The target is a DUF2917 domain-containing protein from Burkholderiales.

Target sequence: MTSNQPFELPPGQALRLPTRPQALLQVLRGRVWLTCAGDLDDHFLSAGQQWPLGAAGVVIEADGPTPVQLRVAAQTGGRAEPVVPAAALSR

Starting nanobody (VHH), numbered sequentially along the chain: QVQLVESGGGLVQPGGSLRLSCAASGITSIPRTMGWYRQAPGKQRELVARSVLLLPPVYADSVKGRFTISRDNDKSTVYLQMNSLKPEDTAVYYCNIRYRSGGGSGLQESWGQGTQVTVSS

All structures and outcomes here are computed, and none has been confirmed by experiment.

The first variant puts Arg32Tyr + Thr33Tyr + Leu107Phe into the starting nanobody, our initial baseline. In CDR1, Arg32 forms a salt bridge with target Glu61, hydrogen-bonds to Thr35 and the Trp33 backbone, and lies against Trp33 and Val59. Binder Thr33 grazes target Trp33, while Leu107 in CDR3 rests on target Trp33 and Phe44. Predicted binding is weaker. The variant has no reliable placement, so losing the salt bridge is only one possible cause.

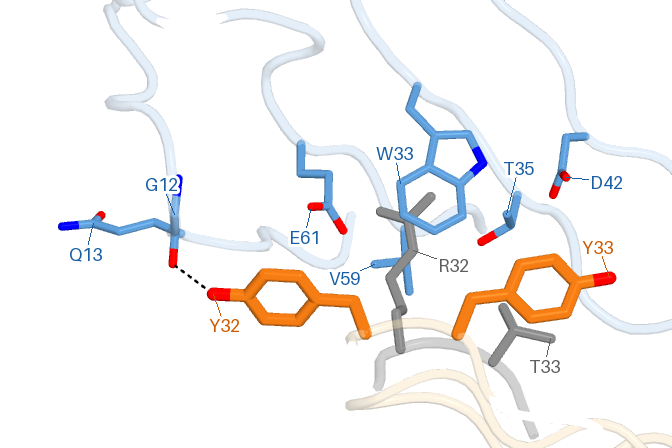
Arg32Tyr + Thr33Tyr near target Trp33, Thr35 and Glu61, with old side chains gray, new ones orange and target residues blue. These views use one predicted model apiece and draw its polar contacts as dashes; the description keeps to bonds found in a majority of the models.

Next is Arg50His + Leu54Pro + Gly104Leu. In CDR2, Arg50 hydrogen-bonds to the backbone of target Asp39 and Leu40, and Leu54 contacts target Ala14 and Arg16, with a backbone hydrogen bond to the latter. Gly104 in CDR3 skims target Gly64 and Pro65. This comes out behind in the prediction. Its geometry is uncertain, but histidine may lack arginine's reach, and proline could distort CDR2.

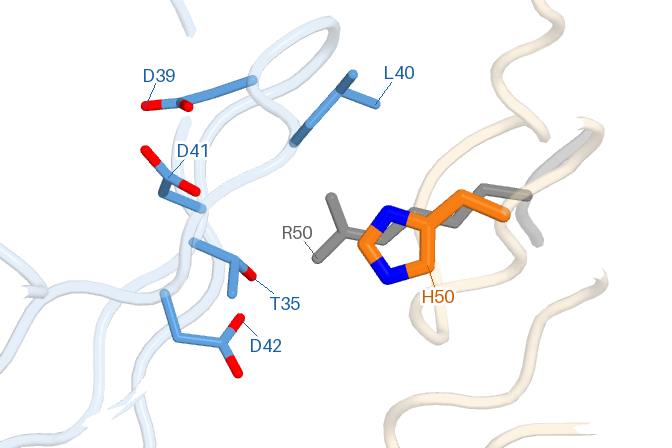
Arg50His beside target Asp39, Leu40, Asp41 and Asp42.

Arg32Pro + Leu54Arg replaces the partner of target Glu61 and the leucine beside target Arg16. Predicted affinity decreases, and no dependable pose emerges. Proline cannot form the salt bridge, and a new arginine might be repelled by target Arg16, so either mutation could be responsible.

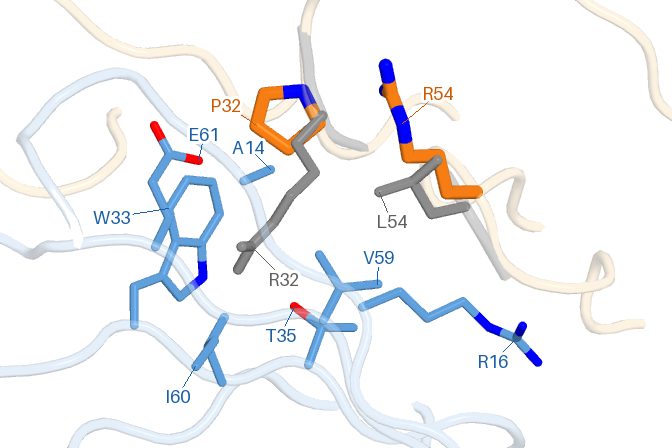
Arg32Pro + Leu54Arg laid onto the baseline pose, near target Ala14, Arg16, Trp33 and Glu61.

Arg32Lys + Tyr99Trp changes the cation facing target Glu61 and enlarges a CDR3 aromatic that brushes target Trp33. Predicted binding is about the same, and the baseline stays. Keeping the positive charge may help here, although the pose is too uncertain to show a salt bridge.

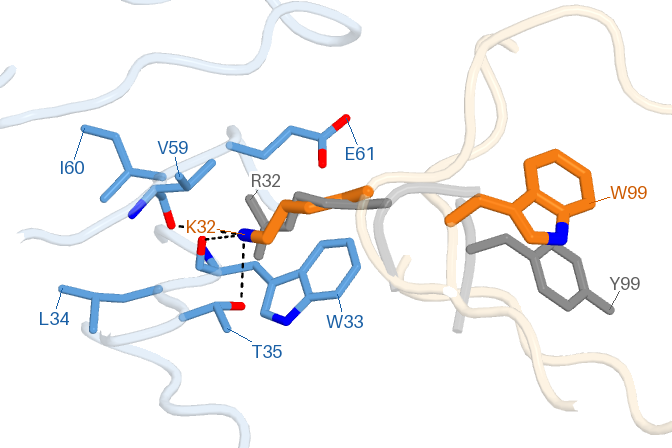
Arg32Lys + Tyr99Trp with target Trp33, Thr35, Val59 and Glu61.

With Arg32Ser + Leu54Phe, the long side chain reaching target Thr35 and Glu61 becomes a short one, and the leucine against target Ala14 and Arg16 becomes aromatic. The variant is predicted to bind more weakly. Its contacts cannot be assigned, but serine would presumably offer neither the charge nor the reach of arginine.

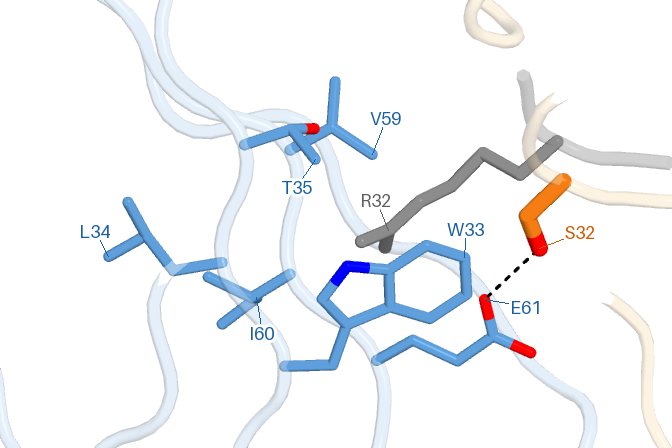
Arg32Ser among target Trp33, Thr35, Val59 and Glu61.

Arg32Val + Arg50Ser + Val52Ser swaps out the arginines facing target Glu61 and the Asp39–Leu40 backbone, plus a CDR2 valine resting on target Thr35. Predicted binding is weaker, with no trustworthy arrangement of the two chains. Removing two positive charges opposite an acidic surface is a plausible cause.

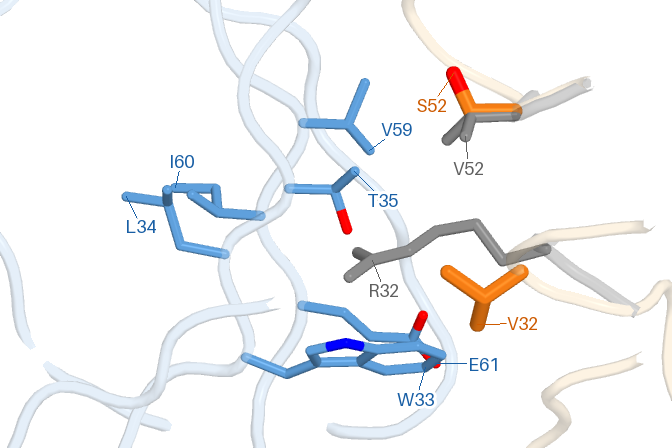
Arg32Val + Val52Ser superimposed on the baseline pose, with target Trp33, Thr35 and Glu61.

Leu54Met + Gly104Tyr alters the leucine against target Ala14 and Arg16 and the glycine near target Gly64 and Pro65. Predicted affinity is essentially unchanged, and neither mutation is kept. Met54 retains leucine's contacts and also reaches target Val59, while Tyr104 only grazes target Gly64. Methionine seems to do the same hydrophobic job, and the ring finds little to engage.

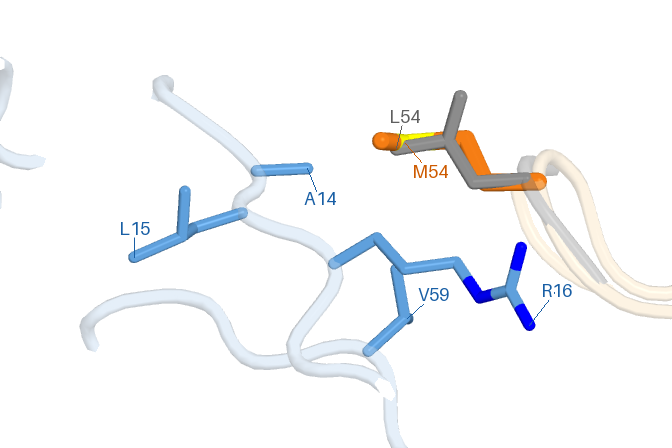
Leu54Met beside target Ala14, Arg16 and Val59.

Gly102Ile + Ser105Arg + Leu107Met lies entirely in CDR3. Gly102 has no consistent contact, Ser105 brushes target Gly64, and Leu107 sits against target Trp33 and Phe44. This comes out ahead in the prediction and becomes the baseline. Arg105 now leans on target Gly64, Met107 adds target Asp42 to the two aromatic contacts, and Ile102 still has no steady partner. Flexible methionine may fit the aromatic patch better, and arginine may suit the nearby acidic residues, but their contributions cannot be separated.

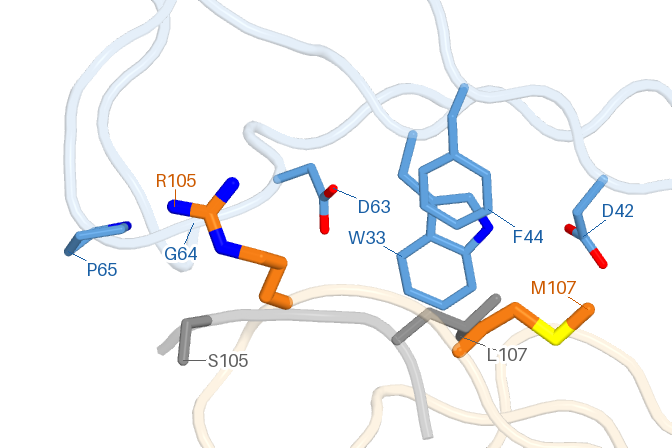
Ser105Arg + Leu107Met near target Trp33, Asp42, Phe44 and Gly64.

Pro56Leu + Gly106Lys + Met107Asn changes a CDR2 proline with no lasting contact, a glycine whose backbone hydrogen-bonds to target Asp63, and the new methionine. Predicted affinity decreases sharply, and the complex cannot be modelled with confidence. Polar asparagine is probably a poor match for target Trp33 and Phe44, and replacing glycine may also disturb the loop's shape.

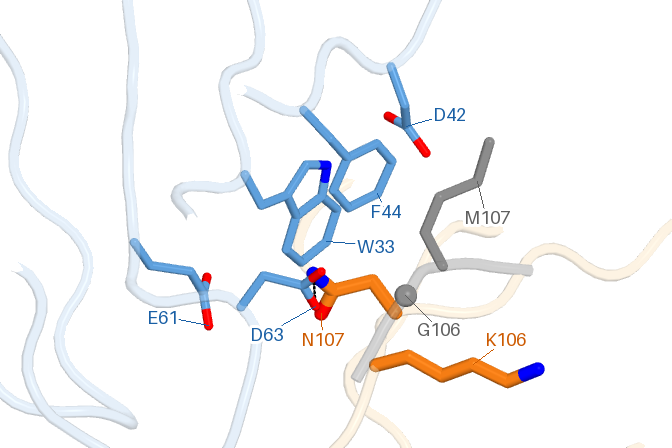
Gly106Lys + Met107Asn near target Trp33, Phe44 and Asp63.

In Arg98Lys + Tyr99Ile, the outgoing CDR3 arginine pairs with target Asp42 and hydrogen-bonds to the Leu40 backbone, while the tyrosine lightly contacts target Trp33. The prediction is about level, so the baseline stands. Lys98 keeps the salt bridge without the backbone bond, and Ile99 remains peripheral. Elsewhere, binder Arg32 gains a bond to the target backbone and binder Arg100 loses one. Charge may be the main requirement at position 98.

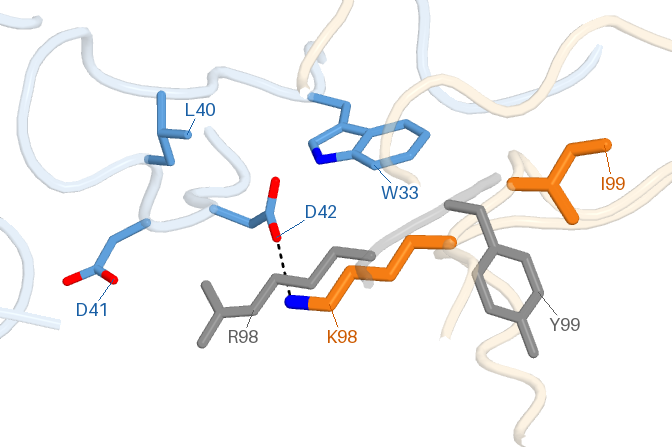
Arg98Lys + Tyr99Ile with target Trp33, Leu40 and Asp42.

Val52Ile + Arg105Pro + Met107Pro affects residues lying against target Thr35, Gly64 and the Trp33/Phe44 patch, respectively. Predicted binding is much weaker. Without a credible pose the cause is open, though proline at 107 would restrict the backbone and offer the aromatic rings less side chain than methionine does.

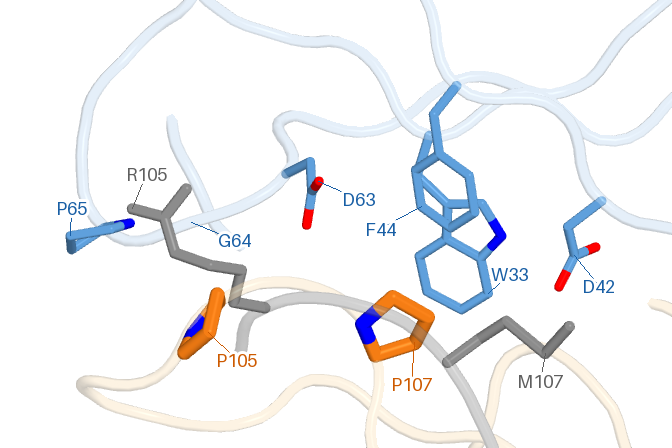
Arg105Pro + Met107Pro beside target Trp33, Phe44, Asp63 and Gly64.

Val52Tyr + Arg98Asn + Arg105Thr changes the residues contacting target Thr35, Asp42 and Gly64, in that order. It comes out far behind in the prediction, and its placement is unreliable. Unlike lysine, asparagine cannot form a salt bridge with target Asp42, which makes position 98 a reasonable suspect.

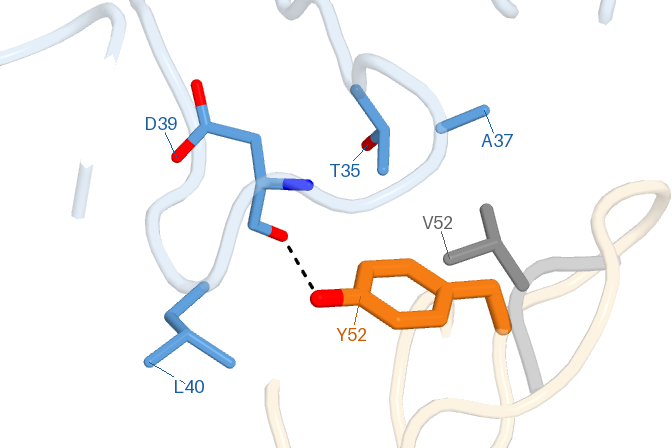
Val52Tyr near target Thr35, Ala37, Asp39 and Leu40.

Now take Arg100Ser + Arg105Pro. In CDR3, Arg100 forms salt bridges with target Glu61 and Asp63, bonds to the Ala62 backbone and lies against Trp33, while binder Arg105 contacts target Gly64. The variant is predicted to bind more tightly, and both mutations carry forward. Ser100 hydrogen-bonds to target Glu61, Pro105 skims target Asp63 and Gly64, and binder Arg50 gains contact with target Asp41. With salt bridges lost, the contacts do not readily explain the gain. Less crowding near binder Arg32 or a stiffer loop might contribute.

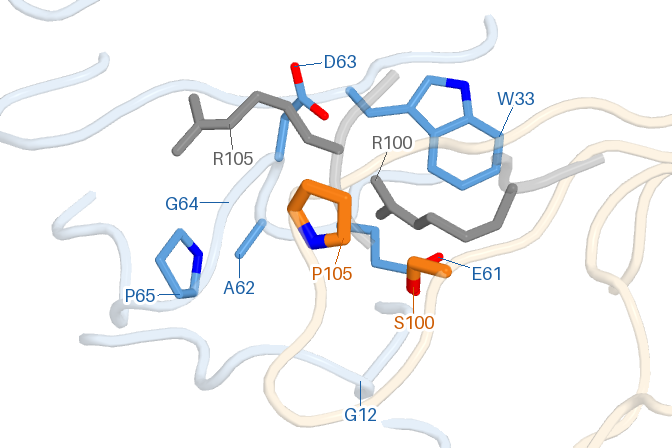
Arg100Ser + Arg105Pro with target Trp33, Glu61, Asp63 and Gly64.

Arg32Tyr + Arg50Ser + Ile102Phe follows. Arg32 still pairs with target Glu61, Arg50 now pairs with target Asp42 and bonds to the Asp39 and Asp41 backbone, and Ile102 grazes target Pro11 and Gly12. There is a large decrease in predicted affinity. No pose is convincing, but the loss of both salt bridges is a likely factor.

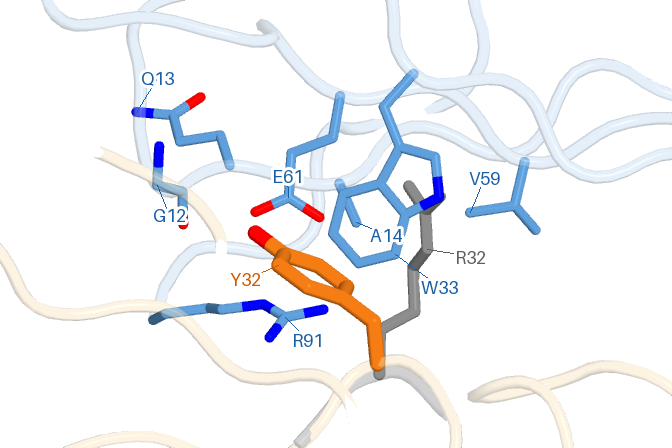
Arg32Tyr overlaid on the baseline pose, near target Trp33, Val59, Glu61 and Arg91.

Arg32Lys + Val52Tyr changes two neighbors of target Thr35, the first also paired with target Glu61. Predicted binding is far weaker. Lys32 hydrogen-bonds to target Thr35 and the Trp33 and Val59 backbone, but touches Glu61 without a salt bridge. Tyr52 stays on target Thr35 and bonds to the Asp39 backbone, while binder Arg50 shifts its bond from there to target Leu40. The missing salt bridge may matter, yet lysine was tolerated earlier alongside Tyr99Trp, so any cost appears to depend on context.

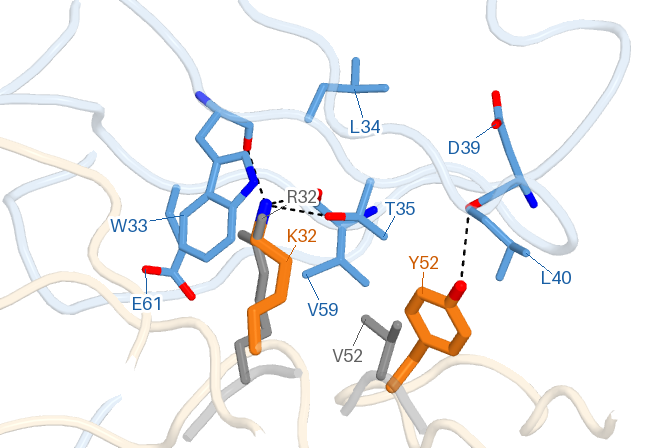
Arg32Lys + Val52Tyr among target Trp33, Thr35, Asp39 and Glu61.

Pro31Leu + Val52Ile + Ile102Val replaces a CDR1 proline lacking steady contacts, the valine on target Thr35 and the isoleucine near target Pro11 and Gly12. Predicted affinity hardly moves, and the baseline is retained. Contacts at all three positions stay as they were, despite small shifts at binder Arg50 and Ser100, suggesting that these sites accept modest nonpolar exchanges.

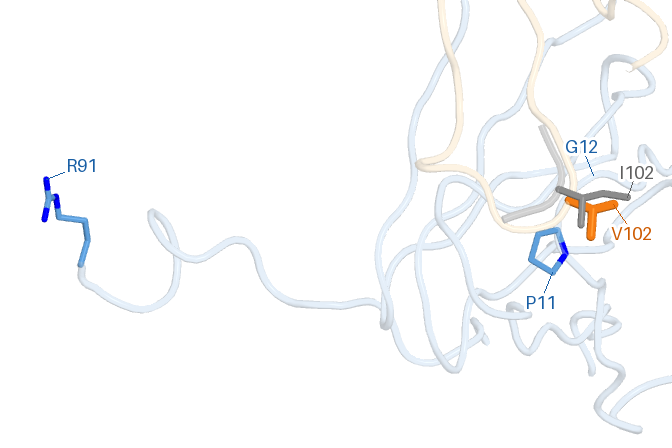
Ile102Val beside target Pro11, Gly12 and Arg91.

Pro31Glu + Leu55Phe + Met107Ile changes that same proline and two hydrophobic contacts. Leu55 in CDR2 nestles against target Thr35, Ala37 and Val59, while Met107 covers target Trp33 and Phe44 and bonds through its backbone to Asp63. The variant is predicted to bind much more weakly. Phe55 leaves target Thr35 and picks up target Arg16 and Val58, Ile107 keeps methionine's partners, and Glu31 finds no stable contact. The ring may be too bulky for leucine's site, though branching at 107 or the added negative charge could also matter.

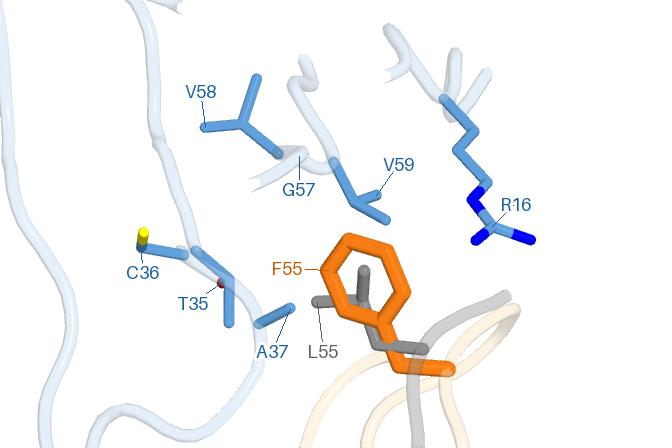
Leu55Phe with target Arg16, Thr35, Ala37, Val58 and Val59.

Arg32Tyr + Arg50His + Tyr99Leu exchanges the arginines paired with target Glu61 and Asp42, along with the tyrosine at the edge of target Trp33. It falls far behind in the prediction, with no well-defined pose. Tyrosine and a mostly neutral histidine probably cannot stand in for the two cations.

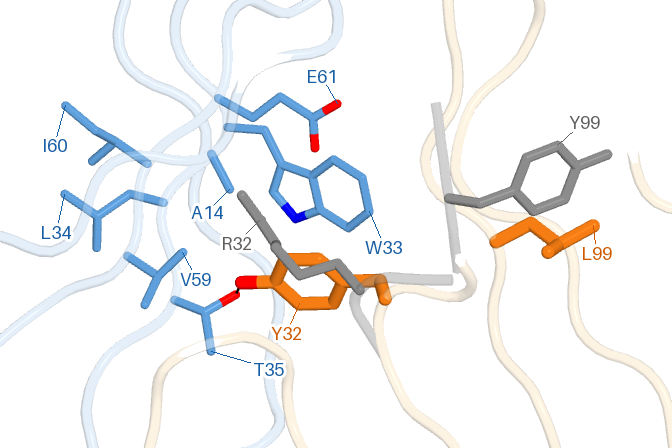
Arg32Tyr + Tyr99Leu near target Trp33, Thr35, Val59 and Glu61.

Thr33Ser + Val52Tyr + Tyr99Trp alters the valine on target Thr35 and two residues that brush target Trp33. Predicted binding is stronger, and this becomes the baseline. Tyr52 still rests on target Thr35, Trp99 only grazes target Trp33, and Ser33 has no steady contact. Binder Arg32 and Arg98 gain bonds to the backbone of target Val59 and Leu40, respectively, and Ile102 settles against target Gly12, while Arg50 loses its bond to target Asp39. The benefit may be indirect. Since Val52Tyr also appears in two variants with much weaker predicted binding, its effect may depend on the accompanying residues.

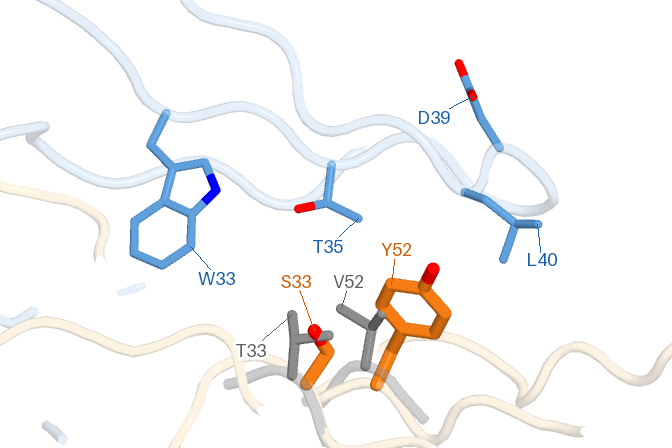
Thr33Ser + Val52Tyr with target Trp33, Thr35, Asp39 and Leu40.

That variant is the best overall, carrying Thr33Ser + Val52Tyr + Tyr99Trp + Arg100Ser + Gly102Ile + Ser105Pro + Leu107Met. It is predicted to bind much more tightly than the starting nanobody, with moderate confidence in the modelled interface.

Final sequence: QVQLVESGGGLVQPGGSLRLSCAASGITSIPRSMGWYRQAPGKQRELVARSYLLLPPVYADSVKGRFTISRDNDKSTVYLQMNSLKPEDTAVYYCNIRWSSIGGPGMQESWGQGTQVTVSS

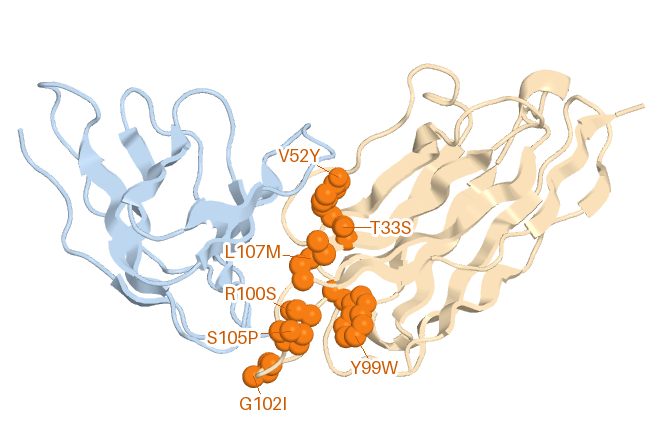
The final complex, with the target pale blue, the binder pale orange and side chains that differ from the start as orange spheres.

Against this target, the predictions favor well-placed positive charges surrounded by hydrophobic contacts. Binder position 32 does best as arginine, engaging target Glu61, Thr35 and Trp33, while position 98 can offer either arginine or lysine to target Asp42. Methionine at 107 suits target Trp33 and Phe44, leucine or methionine at 54 suits target Ala14 and Arg16, and leucine at 55 fits target Thr35, Ala37 and Val59. Binder Leu47, Arg50 and Val58 gather around target Leu40, and Tyr52 covers target Thr35 when accompanied by Ser33 and Trp99. Not every salt bridge is needed: serine at 100, which ends up hydrogen-bonded to target Arg91, is favored together with proline at 105.

The predictions disfavor variants that remove the charge at binder positions 32, 50 or 98, put asparagine or proline at 107, or put phenylalanine at 55. Every mutation was tried alongside others, so these preferences are inferences from combinations.